Tuning a nanobody against a PTS sugar transporter subunit

The target is PTS sugar transporter subunit IIB from unclassified Anaerolineae.

Target sequence: MEIKTACGAGQGSSLVLRMWTEDVVKEMGIEARVESMDVSAARSAKCDLVLTSKALVEVVSSPNHETRWVTNYIDKVSIREQLEAFCDGHGISYKKKGE

Starting nanobody, numbered sequentially: QVQLVESGGGLVQAGGSLRLSCAASGFTNSILAARWYRQAPGKEREWVAAIIYIDDRTYYADSVKGRFTISRDNAKNTVYLQMNSLKPEDTAVYYCNVVEILSPYRSEDYWGQGTQVTVSA

A model of the two together, with the target as the first chain:
């Protein structure tokens, strides 16, 4: 699946979100490609999921993808919660935390 | 060519301390982050600690929080992991991981070959 990270919380923030999202995806054992992108391009992005911040969720939301937001880009728990919710909603199997 | 060389591992008694170093060379772009991972025999590799180069914020896995400290020395291009109050459960090969910024939207990570830490009871 294709995941894009887009947030405007400072320089390099979407790259930090990407970095942790890739780590969480690997821990969950799911096949996903994670790339960061400019907030201005995120609304039109054709992908499975856009991860963003609460402040940007309305800006980047569109029919082209599912949009979810994390409370803290550097908190792997917040990221994992959103990825688990996405997978549950789409019937995608994953390794549970601690497995 | 990017190279990451870990050092400082060894055998230590429980309750002891070790300091790991990761010397980085060959990067042509800015570094986003450095991380430490570990892998115990028969287990999957697990994240231990991270430092974000933008603001030097540090983060730790719950199992090491309060005992381990990640830091860096920009002049030496070196990342450190100070490990205190070591437990037998900390026995693992420790790997350095560094994330290079390739463009505003692209990054790549690199791995060292690892250094063994053994904590005896």
């Amino acid at each position: 699946m294709e995941i894009k990270t887009a947030c405007g919380a400072g320089q390099g923030s979407s790259l930090v979100l990407r970095m942790w999202t890739e780590d969480v995806v690997k821990e969950m054992g799911i096949e996903a490609r994670v790339e960061s992108m400019d907030v201005s391009a995120a609304r039109s992005a054709k992908c499975d999921l856009v991860l963003t911040s609460k402040a940007l969720v309305e800006v980047v939301s569109s029919p082209n993808h599912e949009t979810r937001w994390v409370t803290n880009y550097i908190d792997k728990v917040s990221i994992r919660e959103q990825l688990e919710a996405f997978c549950d909603g789409h019937g995608i199997s994953y390794k549970k935390k601690g497995e | 060519q990017v190279q990451l060389v870990e050092s400082g591992g060894g055998l230590v008694q429980a309750g002891g301390s070790l300091r790991l170093s990761c010397a980085a060379s060959g990067f042509t772009n800015s570094i986003l982050a450095a991380r430490w991972y570990r892998q115990a025999p028969g287990k999957e590799r697990e994240w231990v600690a991270a430092i974000i180069y933008i603001d030097d914020r540090t983060y730790y896995a719950d199992s090491v929080k309060g005992r381990f400290t990640i830091s860096r020395d920009n002049a030496k291009n070196t990342v450190y992991l100070q490990m205190n109050s070591l437990k037998p459960e900390d026995t693992a090969v420790y790997y350095c991981n560094v994330v290079e910024i390739l463009s505003p939207y692209r990054s790549e990570d690199y791995w060292g070959q690892g250094t063994q830490v053994t904590v005896s009871a």

All structures and binding outcomes here are computed, not measured.

The first variant is P104S, in the binder's CDR3, where the proline only grazes target L15 and S36. The predicted call is improved binding, so the serine stays. It makes the same faint contacts, but elsewhere binder R35 gains a salt bridge to target D23, and binder R106 approaches the like-charged target R18. Removing the proline's rigid ring may let the loop settle differently.

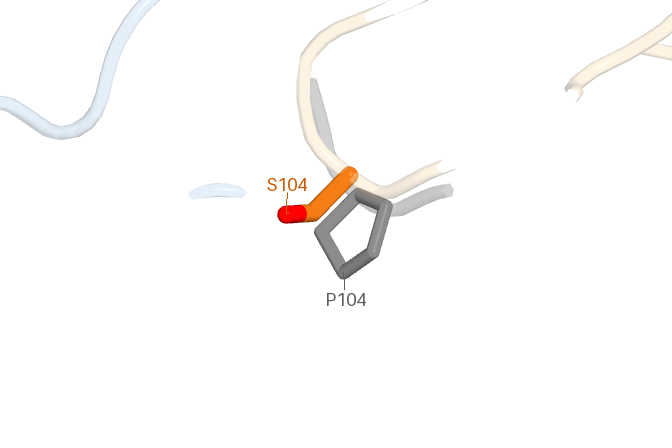
P104S, with the old side chain gray and the new one orange; target residues, blue in these close-ups, are too distant to appear. In every panel, a dashed line is a polar contact in that particular model; a bond that most other predictions lack is treated as absent in the text.

Next is T58A + S104R. T58, in CDR2, has no steady target contact, and S104 is at the fringe. When you put this pair into the binder, predicted affinity rises, and both carry forward. A58 stays clear of the target and R104 only brushes target L15. Binder R106 no longer sits close to target R18, which may relieve repulsion, though neither substitution can be credited alone.

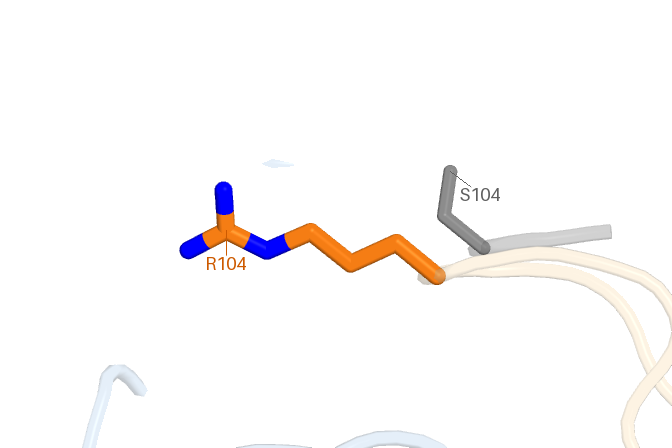
S104R, with no target residue near enough to draw.

I54V + A58T + S107D changes a CDR2 isoleucine resting on target G12, the contact-free A58, and a CDR3 serine hydrogen-bonded to target R18. I'd call it a heavy loser for predicted binding. No reliable pose emerges. Aspartate beside arginine sounds attractive, but it may fit poorly, or the shorter valine may lose its reach; the effects can't be separated.

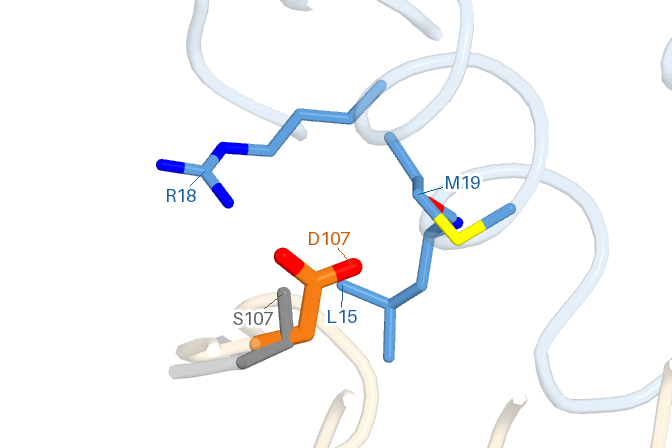
S107D on the earlier pose, beside target L15, R18 and M19.

R35S replaces an arginine lying against M19 and W20 of the target's helix. Predicted binding is far worse than that of the best design so far, with no dependable pose. Arginine's long hydrocarbon stem can cover greasy neighbors while its tip reaches toward target D23. Serine is probably too short for either job.

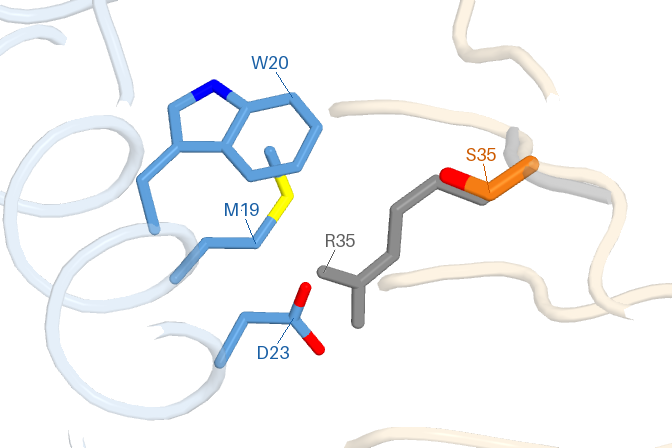
R35S on the earlier pose, with target M19, W20 and D23.

L32R + Y59V + Y105R alters three contacts. Binder L32 sits on target L15 and V16, and Y59 on target I74. Binder Y105 covers target S36, M37 and D38, hydrogen-bonding to the last. The predicted call is greatly weakened binding, and the binder can't be placed with confidence. Putting charge against a hydrophobic patch and removing two aromatic rings are all plausible causes.

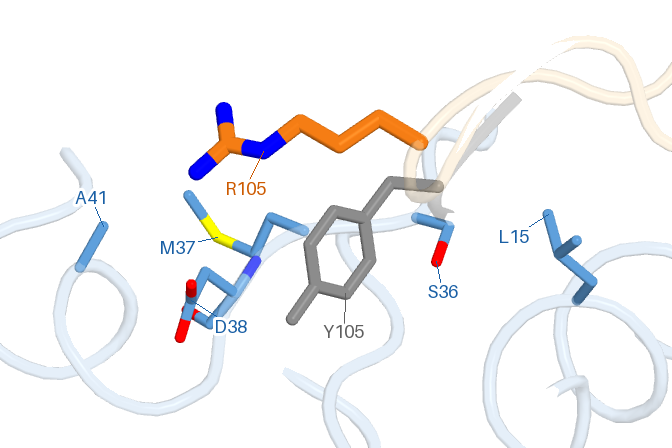
Y105R on the earlier pose, near target L15, S36, M37, D38 and A41.

I101L swaps the CDR3 isoleucine touching target L15 for its isomer. With this in the binder, predicted affinity falls sharply and no convincing pose remains. The two side chains are equally large and similarly greasy, so shape may be the issue: isoleucine branches next to the backbone, leucine one carbon farther out.

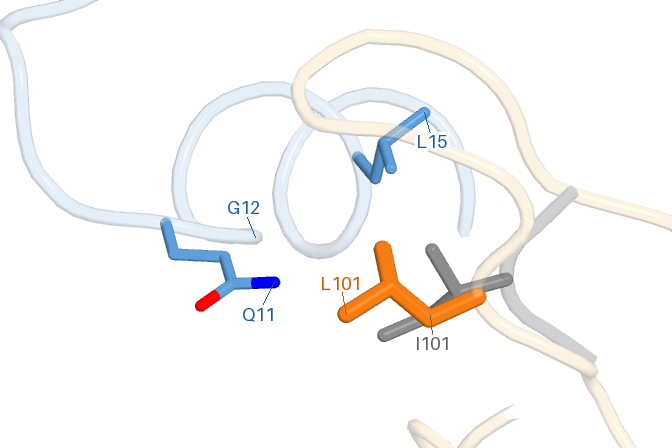
I101L beside target Q11, G12 and L15.

L32Y puts an aromatic ring where CDR1's leucine meets target L15 and V16. I'd rate it a big loser for predicted binding. There is no trustworthy pose to inspect, but a broad, rigid ring with a polar tip may not fit against these aliphatic helix residues.

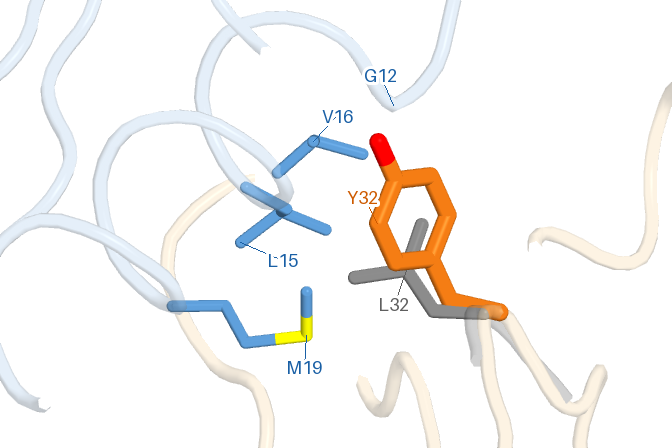
L32Y on the earlier pose, facing target G12, L15, V16 and M19.

S103G removes a CDR3 side chain that just skims target L15. Predicted binding is on par with the best design so far, which stays unchanged. Glycine keeps the same faint contact, suggesting the serine side chain contributes little.

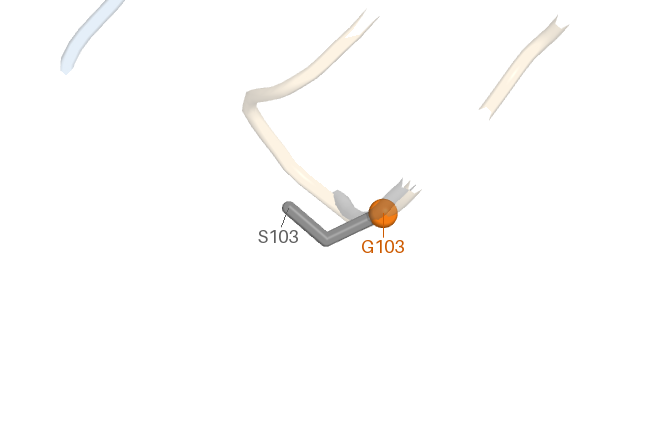
S103G, with no target residue within drawing range.

Y105W enlarges the ring lying over target S36, M37 and D38. The predicted call is about unchanged, and it isn't kept. Tryptophan retains target M37 and D38 and adds S14, but gives up S36 and the hydrogen bond to D38. The gains and losses seem to cancel.

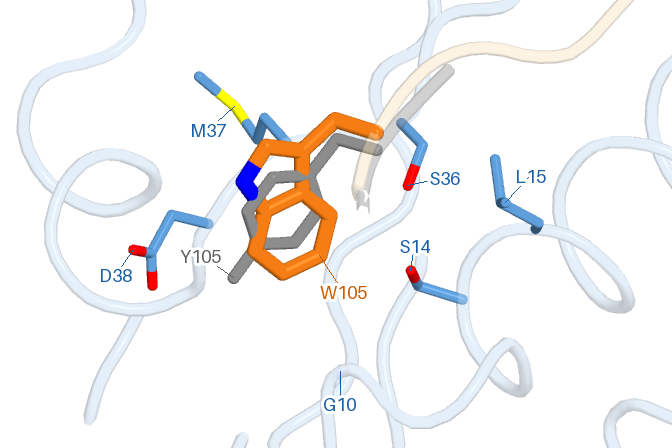
Y105W among target G10, S14, L15, S36, M37 and D38.

L32F returns to the leucine on target L15 and V16, with a ring that has no hydroxyl. Put it into the binder and predicted affinity drops steeply, again without a credible pose. Since phenylalanine fares like tyrosine, bulk or shape is a likelier problem than polarity.

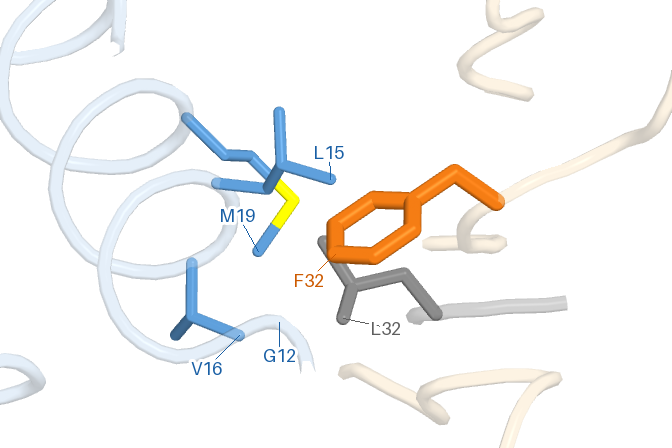
L32F next to target G12, L15, V16 and M19.

S103G + R104S + Y105W rewrites three consecutive CDR3 positions. The first two scarcely reach target L15, while the tyrosine covers target S36 through D38. I'd call this a winner for predicted binding, and all three are kept. W105 now spreads across target G10, Q11, S14, S36, M37 and D38, with a backbone hydrogen bond to Q11. G103 and S104 brush that same glutamine, and binder S107 adds a backbone hydrogen bond to target R18. S103G and Y105W were each neutral alone, so a smaller, more flexible turn may be what lets the large ring seat itself.

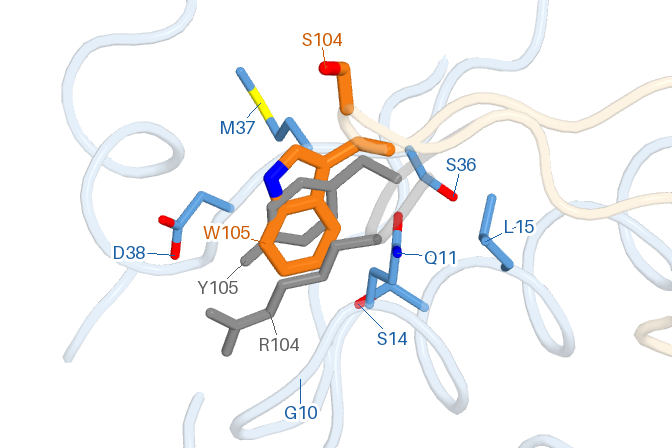
Y105W and R104S, with target G10, Q11, S14, L15, S36, M37 and D38.

W105Y + R106T + D109N changes that broadly packed tryptophan, an arginine grazing target Q11, L15 and R18, and an aspartate without steady contact. Predicted binding is worse than that of the best design so far. Tyrosine regains its hydrogen bond to target D38 but loses G10, Q11 and S14. T106 and N109 only skim target L15 and E22, respectively, and binder S107 loses its hydrogen bonds to target R18. The loop seems less well anchored, though the blame can't be divided.

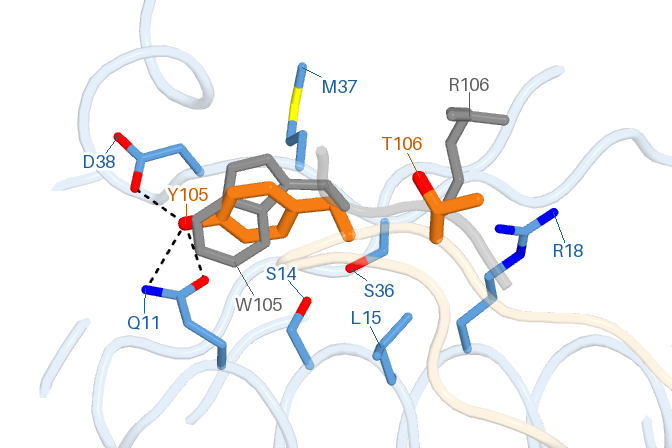
W105Y and R106T, with target Q11, S14, L15, R18 and S36 through D38.

G103N adds a side chain where the glycine lightly touches target Q11. The predicted call is much weaker binding. N103 forms a backbone hydrogen bond to target R18, and the pose shifts. Binder L32 trades target V16 for M19, binder I52 picks up V16, and binder R35 forms a salt bridge with target D23, but framework Y37 loses both its packing and its hydrogen bond there. Serine was tolerated at 103 in the earlier loop, so asparagine may simply be too large for this turn.

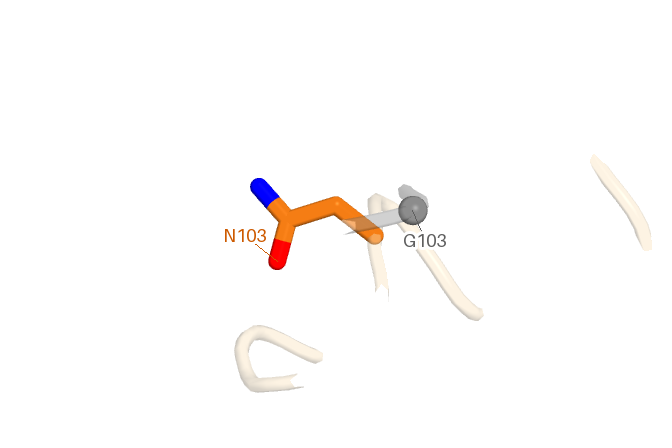
G103N, with the old binder laid onto the new pose and no target residue near enough to draw.

R35K + A50G + S104D alters the arginine on target M19 and W20, a CDR2 alanine also on W20, and a serine at the edge of target Q11. With these in the binder, predicted affinity plunges and no pose is reliable. Lysine keeps the charge but lacks arginine's flat tip, and glycine removes a methyl group, so coverage of target W20 may suffer. The new negative charge could also contribute.

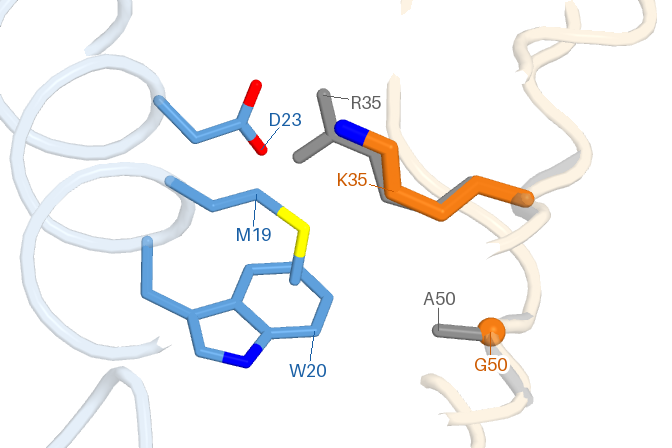
R35K and A50G on the earlier pose, with target M19, W20 and D23.

W105Y alone tests the tryptophan spanning the target's G10, Q11, S14 and S36 through D38. I'd call it a loser for predicted binding. Tyrosine holds target Q11 and S36 through D38, but loses G10, S14 and the backbone hydrogen bond. This isolates the benefit of tryptophan: with G103 and S104 beside it, the larger ring apparently bridges the two patches better.

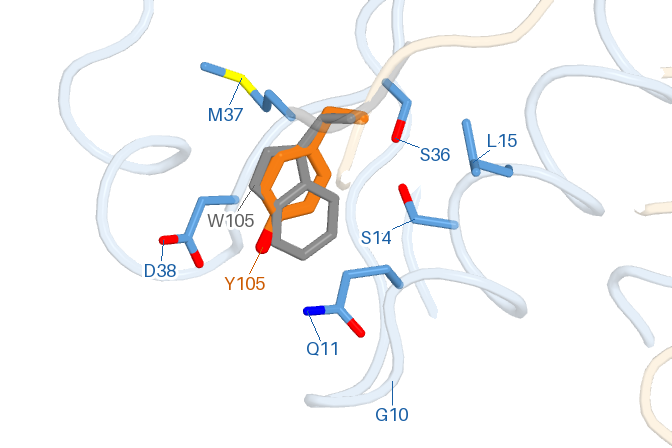
W105Y among target G10, Q11, S14, L15, S36, M37 and D38.

D55V replaces a CDR2 aspartate that has no steady target contact. Predicted binding is better than that of the best design so far, and valine is kept. It only brushes target Y73 and I74, but binder I52 now packs against target V16 and W20, and the salt bridge from binder R35 to target D23 returns. Removing a charge beside a hydrophobic surface may let CDR2 settle closer.

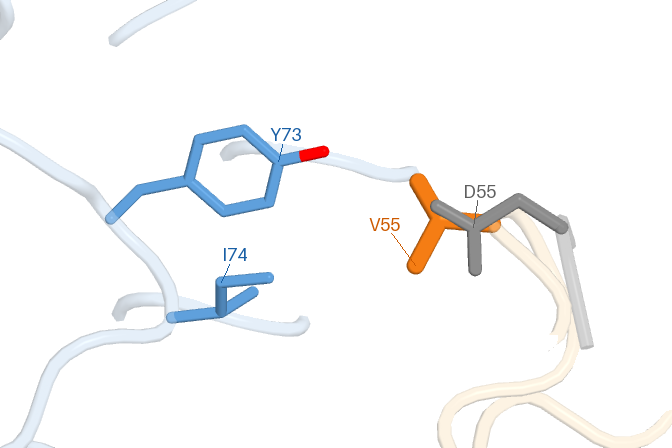
D55V beside target Y73 and I74.

The best design overall carries D55V + T58A + S103G + P104S + Y105W. It has a confidently modelled interface and is predicted to bind far better than the start.

Final sequence: QVQLVESGGGLVQAGGSLRLSCAASGFTNSILAARWYRQAPGKEREWVAAIIYIVDRAYYADSVKGRFTISRDNAKNTVYLQMNSLKPEDTAVYYCNVVEILGSWRSEDYWGQGTQVTVSA

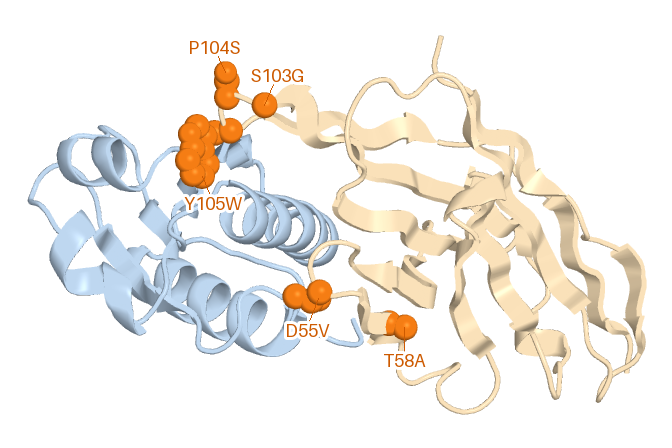
The final complex, target pale blue and binder pale orange, with orange spheres marking side chains changed from the start.

The predictions favor close-fitting, largely hydrophobic coverage of the target's L15, V16, M19 and W20. Binder L32 and I101 appear particular about shape, and position 35 favors a long arginine that covers M19 and W20 while reaching D23. Binder A33, W47, A50, I52, I54 and V99 complete this surface, though none was tested alone. Around it, binder Y37 hydrogen-bonds to target D23, S107 does so to target R18, E44 pairs with target K95, and Y59 rests on target I74.

At the edges, the predictions favor tryptophan at binder 105, spanning the target's G10, Q11, S14 and S36 through D38, with small residues at 103 and 104, and valine over aspartate at 55. They argue against aromatic rings at 32, serine at 35, leucine at 101 and asparagine at 103.